The target is a DNA-binding protein from Pseudomonas, possibly a single domain of it: MPQEKIDLLRLQKPIRDEMNDLLRALNAASTREDIEAERAIQIESIQALQNTKRLRPADAEALFIIFDDAAEAKLENLP

The starting binder is a nanobody, numbered sequentially along its chain: EVQLVESGGGLVKPGGSLRLSCAASGFTFGSYHMAWFRQAPGKEREFVSKIYKSGITFYADSVKGRFTISRDNAKNSLYLQMNSLRAEDTAVYYCARREFAGGSVEFIWGQGTLVTVSS

Computed backbone of the complex, before any changes:
Amino acid sequence: MPQEKIDLLRLQKPIRDEMNDLLRALNAASTREDIEAERAIQIESIQALQNTKRLRPADAEALFIIFDDAAEAKLENLP
Amino acid sequence: EVQLVESGGGLVKPGGSLRLSCAASGFTFGSYHMAWFRQAPGKEREFVSKIYKSGITFYADSVKGRFTISRDNAKNSLYLQMNSLRAEDTAVYYCARREFAGGSVEFIWGQGTLVTVSS
């Protein structure tokens, strides 16, 4: 479950809240188009945090993997 | 047994091209995120390029526009097309499988293939 994986990173609250918002938005997406739009937002958000040094490179890589897996699982389960 | 076997390395002149391959076995290749790293003599292993399960790609700034990562899930293979090679690209190149497990990103590495760029 993507939420459990994010929790394992033990991110600071402001960053954890941003990641939880991204996951919530992904979970609400119901078409391929909407899922891909959320993927683009996820990438931009994580890169911005990494570029401003609010997110360690190791955590950023883990988050990229977690969200890519989550989006692919949603696409696989589309009707 | 999970295995990653790189090939395609060799000696090439500056400005030349090489195509590296990584043959994967022992796992469902299309279910994993993959990467290329390299290690030059006396230096730490460094990121070159990565490709996610989705097909999304990232590149180190030093190789953008010259290197292209790709995958062929039907052939269980990862590739790195290297163009406009420079002396500083000389390194052992490693294929890597990446997954999130147990709270961190875990890597499986190949044995590496040597690329030498020299006049």
């Amino acid at each position: 479950m993507p939420q459990e994986k994010i929790d394992l990173l033990r991110l600071q609250k402001p960053i954890r809240d941003e990641m939880n918002d991204l996951l919530r938005a992904l979970n609400a997406a119901s078409t391929r188009e909407d899922i891909e739009a959320e993927r683009a937002i996820q990438i931009e958000s994580i890169q911005a945090l990494q570029n401003t040094k609010r997110l360690r490179p190791a955590d950023a890589e883990a988050l990229f993997i977690i969200f890519d897996d989550a989006a692919e699982a949603k696409l696989e389960n589309l009707p | 047994e999970v295995q990653l076997v790189e090939s395609g390395g060799g000696l090439v002149k500056p400005g030349g091209s090489l195509r590296l391959s990584c043959a994967a076995s022992g796992f469902t290749f299309g279910s994993y995120h993959m990467a290329w790293f390299r290690q030059a003599p006396g230096k730490e292993r460094e990121f070159v390029s990565k490709i996610y399960k989705s097909g999304i790609t990232f590149y180190a700034d030093s190789v953008k526009g010259r290197f292209t990562i790709s995958r062929d899930n039907a052939k269980n293979s990862l590739y790195l097309q290297m163009n406009s090679l420079r002396a500083e690209d000389t390194a052992v190149y490693y294929c890597a499988r990446r997954e999130f497990a147990g709270g961190s990103v875990e890597f499986i590495w190949g044995q590496g293939t040597l690329v030498t760029v020299s006049s």

All structures here are computed, so every effect on binding is a prediction rather than a measurement.

What happens when the binder takes p.His33Ala in CDR1? It scores about level with the starting design, which remains the running best. His33 lies against target Ile65 and Asp68 and hydrogen-bonds to Asp69, whereas alanine touches only Ile65. Binder Lys53 also moves its salt bridge from target Asp69 to Glu76. The histidine's hydrogen bond appears dispensable.

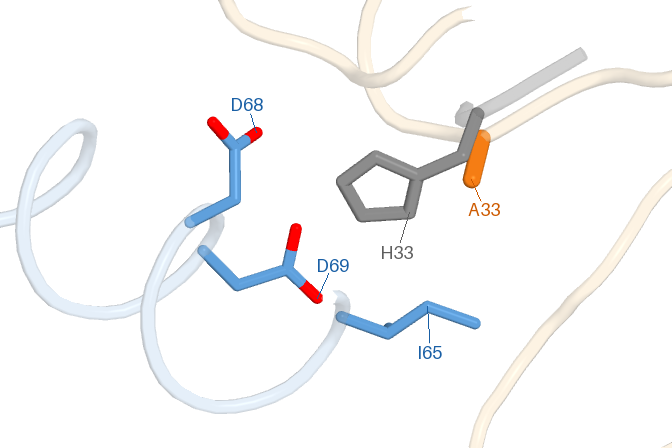
The p.His33Ala site, with the old side chain gray, the new one orange, and target Ile65, Asp68 and Asp69 blue. Each close-up shows one of several predicted models, with close polar atoms joined by dashes; the text goes by what most predictions agree on, which may be fewer bonds.

How does p.Val105Pro in CDR3 fare? It scores far below the running best. Valine rests on target Glu61, Ala62 and Ile65, but the proline variant cannot be placed reliably. Proline restricts the backbone and may distort the loop.

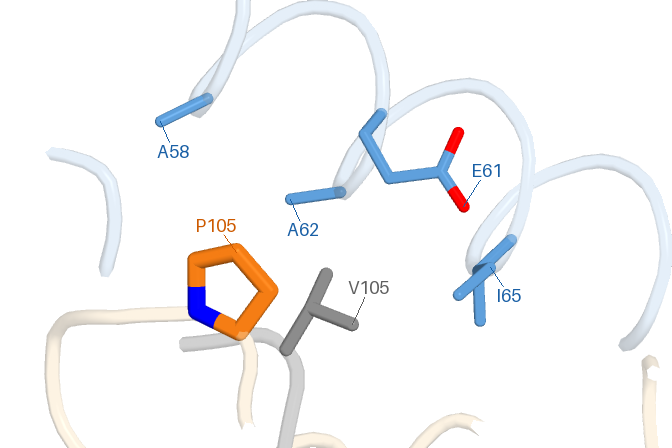
The p.Val105Pro variant laid onto the earlier pose, near target Glu61, Ala62 and Ile65.

What does p.His33Gln do? The design falls far below the running best and has no dependable binding pose. Since alanine is tolerated, losing histidine's contacts is an unlikely cause; the flexible, polar glutamine may itself fit poorly.

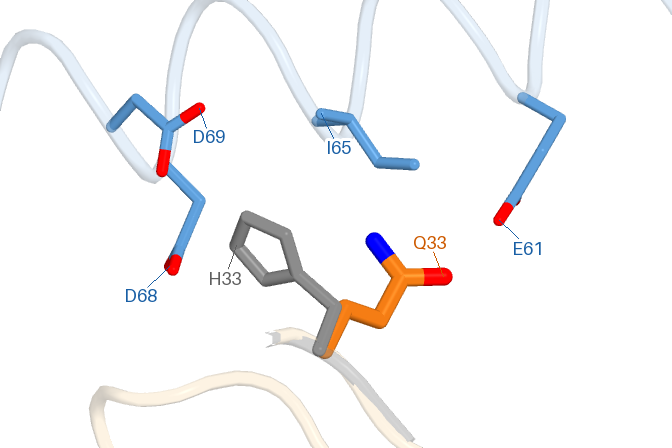
The p.His33Gln variant laid onto the earlier pose, near target Ile65, Asp68 and Asp69.

What follows from p.Arg98Gly in CDR3? The variant is predicted to bind more weakly. Arginine's salt bridge to target Glu61 disappears, and glycine makes no lasting contact. Binder Tyr52 also loses its hold on target Glu61 and Ile65, and binder Lys53 its backbone hydrogen bond to Asp68. Removing the side chain may loosen the surrounding interface.

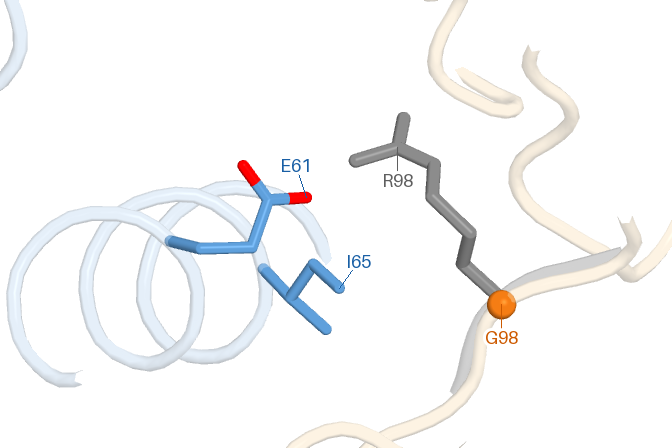
The p.Arg98Gly site with target Glu61 and Ile65.

Where does p.Lys53Glu in CDR2 leave the design? It lands far below the running best. Lys53 forms a salt bridge with target Asp69 and also contacts Asp68 and Glu72. No convincing pose emerges with glutamate, whose negative charge is probably repelled by this acidic patch.

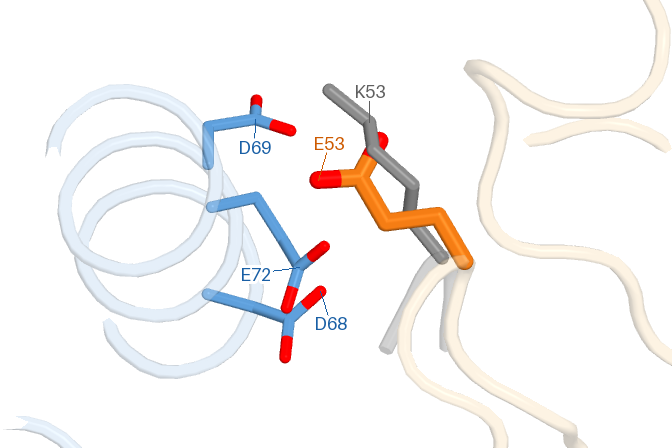
The p.Lys53Glu variant laid onto the earlier pose, near target Asp68, Asp69 and Glu72.

And p.Lys53His at the same position? This round scores below the running best. Histidine hydrogen-bonds to target Asp69 and touches Glu72, but the salt bridge and the backbone hydrogen bond to Asp68 are gone. A shorter, mostly neutral side chain seems less suited to these acids.

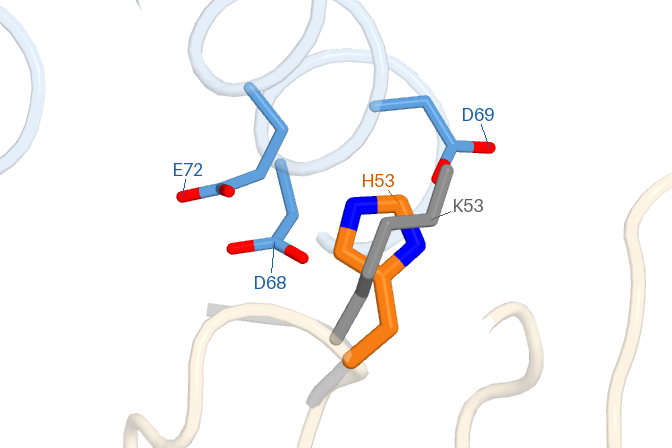
The p.Lys53His site with target Asp68, Asp69 and Glu72.

What is the effect of p.Phe58Tyr in CDR2? Predicted binding is weaker. Phenylalanine sits against target Ile43 and Phe64, while tyrosine keeps only Ile43. The added hydroxyl may be awkward to accommodate on this nonpolar surface.

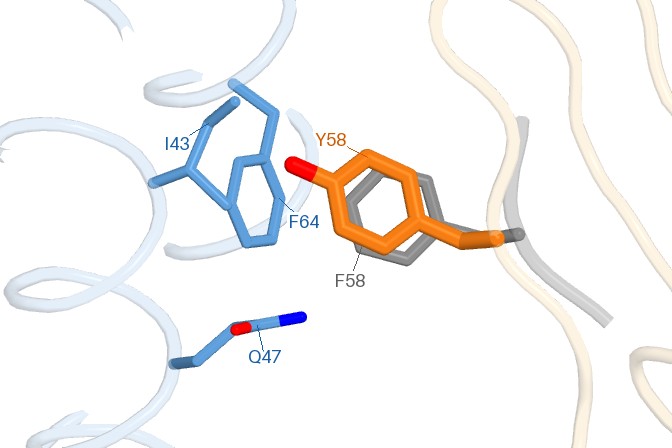
The p.Phe58Tyr site with target Ile43, Gln47 and Phe64.

How does the same exchange in CDR3, p.Phe100Tyr, turn out? It scores far below the running best. Phe100 nestles among target Lys5, Leu8, Leu9, Ala62 and Ile66. Tyrosine loses Leu8 but hydrogen-bonds to the Lys5 backbone, and binder Ser54 gains a hydrogen bond to target Arg39. These bonds apparently do not repay the cost of putting a hydroxyl in a largely hydrophobic pocket.

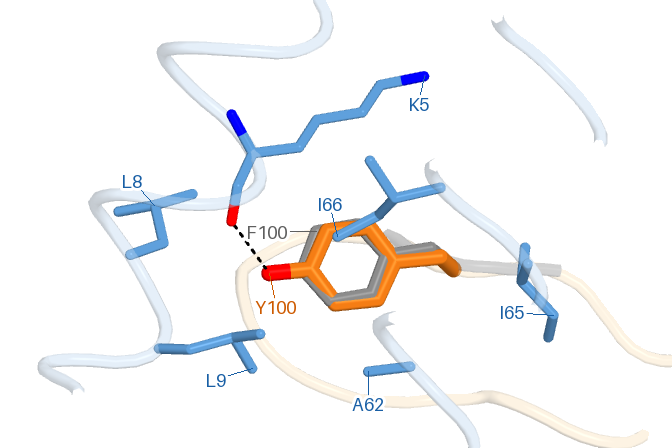
The p.Phe100Tyr site with target Lys5, Leu8, Leu9, Ala62 and Ile66.

What comes of p.Arg98Leu? It is predicted to bind more tightly and becomes the running best, carrying Leu98 forward. Leucine trades the salt bridge with target Glu61 for packing against Glu61 and Ile65. Binder Tyr52 loses contact with Ile65, and binder Lys53 its backbone hydrogen bond to target Asp68. Taken with the glycine result, this suggests that nonpolar bulk serves position 98 better than charge.

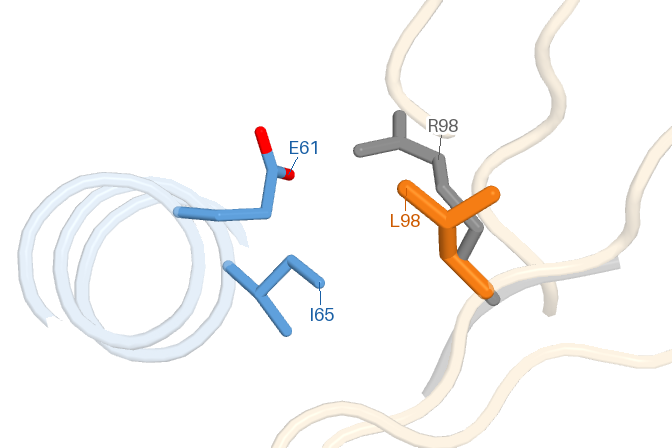
The p.Arg98Leu site with target Glu61 and Ile65.

How does the design respond to p.Gly103Arg in CDR3? It scores below the running best. Glycine only grazes target Leu8 and Leu9. Arginine packs against Leu8 and hydrogen-bonds to its backbone, but also meets target Arg10, where repulsion between positive charges may outweigh the added contacts.

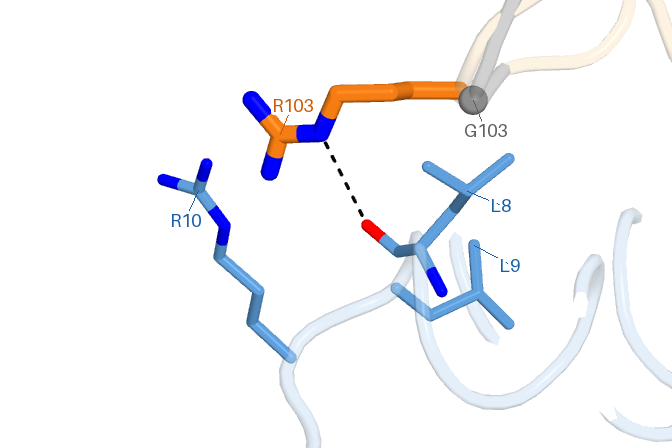
The p.Gly103Arg site with target Leu8, Leu9 and Arg10.

What about p.His33Ile? The variant scores far below the running best, with no trustworthy pose. Isoleucine branches close to the backbone and may fit badly where the flat histidine ring meets target Ile65, Asp68 and Asp69.

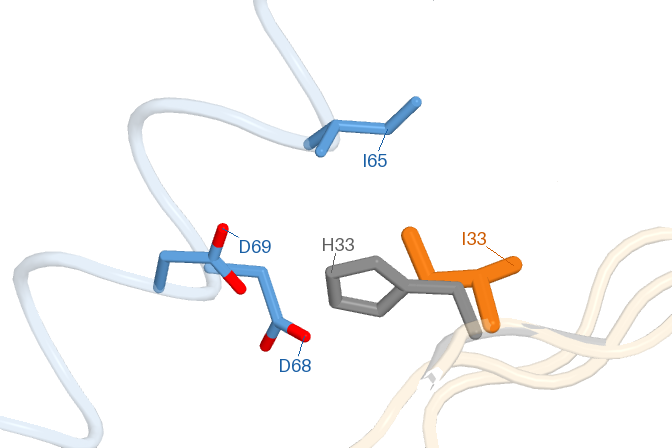
The p.His33Ile variant laid onto the earlier pose, near target Ile65, Asp68 and Asp69.

What does p.Ser54Tyr in CDR2 bring? It puts the design far below the running best. Serine makes backbone and side-chain hydrogen bonds with target Asp68 and touches Glu72. The tyrosine variant has no clear placement, perhaps because its ring is too large for so close an approach.

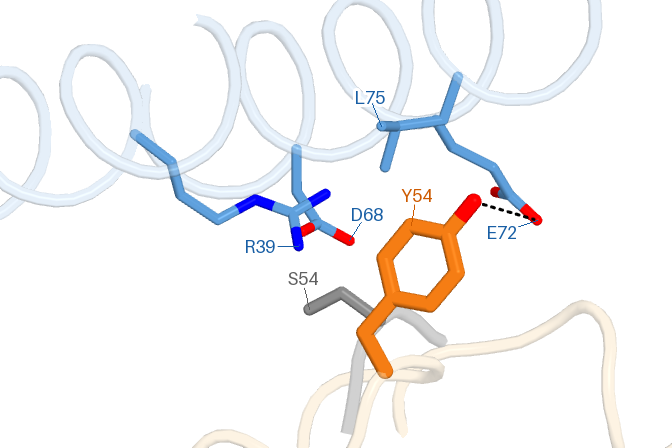
The p.Ser54Tyr variant laid onto the earlier pose, near target Arg39, Asp68, Glu72 and Leu75.

How does p.Lys53Arg compare? It scores above the running best, so Arg53 is carried forward with Leu98. Arginine keeps the salt bridge to target Asp69 and the contact with Glu72, and adds a bridge to Glu76. Its broad charged group plausibly spans these acids better. Elsewhere, binder Tyr52 regains target Ile65, while binder Phe58 loses a contact with target Gln47.

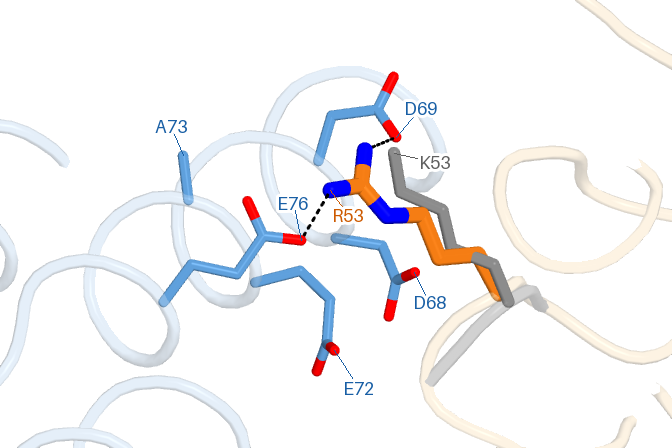
The p.Lys53Arg site with target Asp69, Glu72 and Glu76.

What changes with p.Phe100Val? Predicted binding is about the same, and the running best keeps Phe100. Valine gives up target Lys5, Leu8 and Leu9, retains Ala62 and Ile66, and adds Ile65. Binder Tyr52 and Phe58 lose target Ile65 and Phe64, respectively. Given the tyrosine result, nonpolar character may matter more here than size.

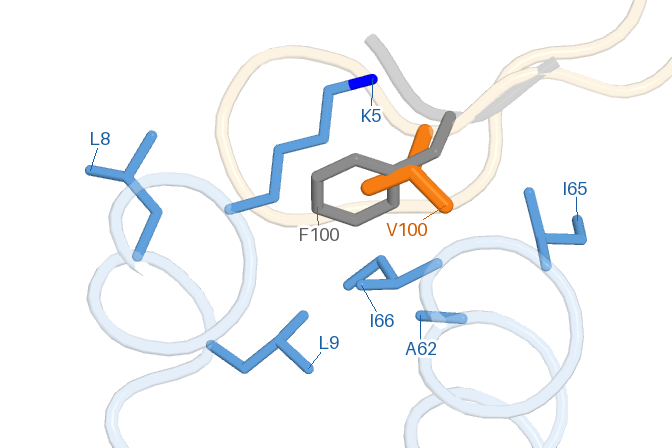
The p.Phe100Val site with target Leu8, Leu9, Ala62, Ile65 and Ile66.

Where does p.Phe29Asp in CDR1 place the design? It scores above the running best, and Asp29 joins the retained substitutions. Neither residue contacts the target consistently, and binder Phe58 loses its contact with target Phe64. The contacts do not explain this gain.

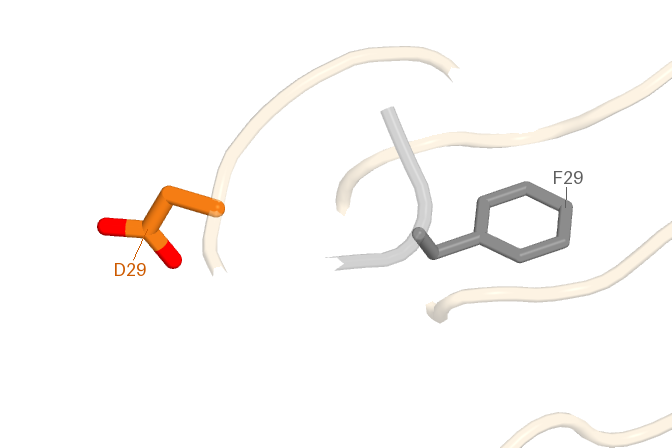
The p.Phe29Asp site, with the old binder laid onto the new pose and no target residue close enough to draw.

What happens on returning to lysine with p.Arg53Lys? The round is roughly a tie, and Arg53 stays. Lysine keeps the backbone hydrogen bond to target Asp68 and the packing against Glu72, but lacks the salt bridges to Asp69 and Glu76. Arginine's earlier advantage may therefore depend on the rest of the design, and those bridges seem not to be essential.

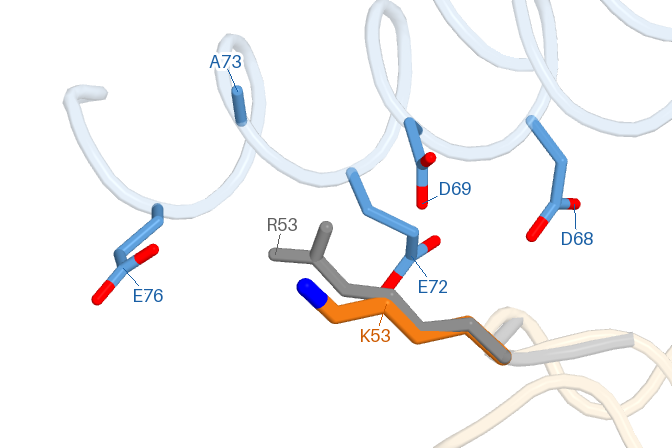
The p.Arg53Lys site with target Asp68, Asp69, Glu72 and Glu76.

How does p.His33Tyr fare? It is predicted to bind far more weakly, so His33 stays. Tyrosine keeps target Ile65 but leaves Asp68 and Asp69, hydrogen-bonding to Glu61 instead. Binder Arg53 gains packing against Asp69, while binder Ile56 and Phe100 lose target Ile43 and Leu8, respectively. The larger ring may push the interface out of alignment.

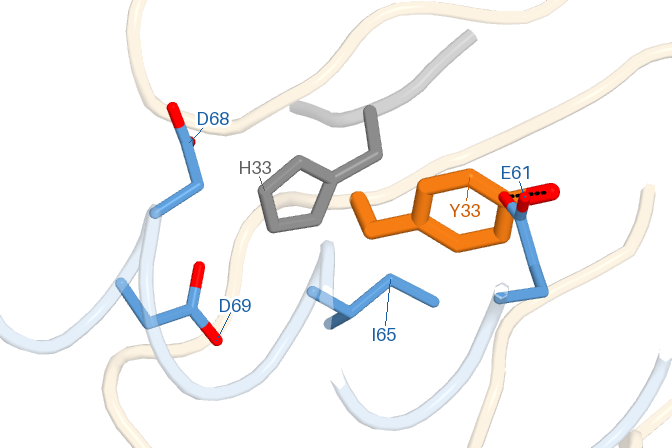
The p.His33Tyr site with target Glu61, Ile65, Asp68 and Asp69.

The best design overall combines p.Phe29Asp, p.Lys53Arg and p.Arg98Leu, scores far above the start, and has a confidently predicted interface: EVQLVESGGGLVKPGGSLRLSCAASGFTDGSYHMAWFRQAPGKEREFVSKIYRSGITFYADSVKGRFTISRDNAKNSLYLQMNSLRAEDTAVYYCARLEFAGGSVEFIWGQGTLVTVSS

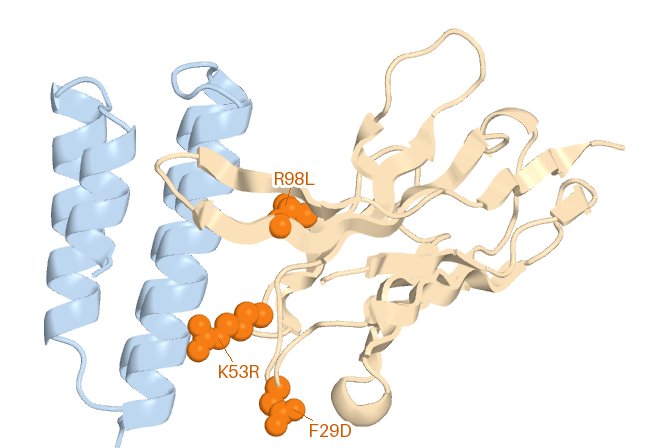
The final complex, with the target pale blue, the binder pale orange, and side chains that differ from the start as orange spheres.

The predictions favor a binder that covers the nonpolar surface of the target's helices and meets the neighboring acids with polar or positive groups. In CDR3, that means leucine at 98 and valine at 105 against target Glu61 and Ile65, and phenylalanine or valine at 100 against Ala62 and Ile66. Binder Ile56 and Phe58 extend the packing to target Ile43.

Facing target Asp68, Asp69, Glu72 and Glu76, the models prefer arginine or lysine at binder position 53, a small hydrogen-bonding serine at 54, and histidine or alanine at 33. Binder Lys50 and Tyr52 engage target Glu61, though neither is varied. Aspartate at binder position 29 is favored without any steady target contact.

The predictions argue against glutamine, isoleucine or tyrosine at 33, glutamate or histidine at 53, tyrosine at 54, 58 or 100, glycine at 98, arginine at 103 and proline at 105. They also suggest that a new hydrogen bond is a poor bargain when it brings a polar group into a hydrophobic pocket or sets like charges side by side.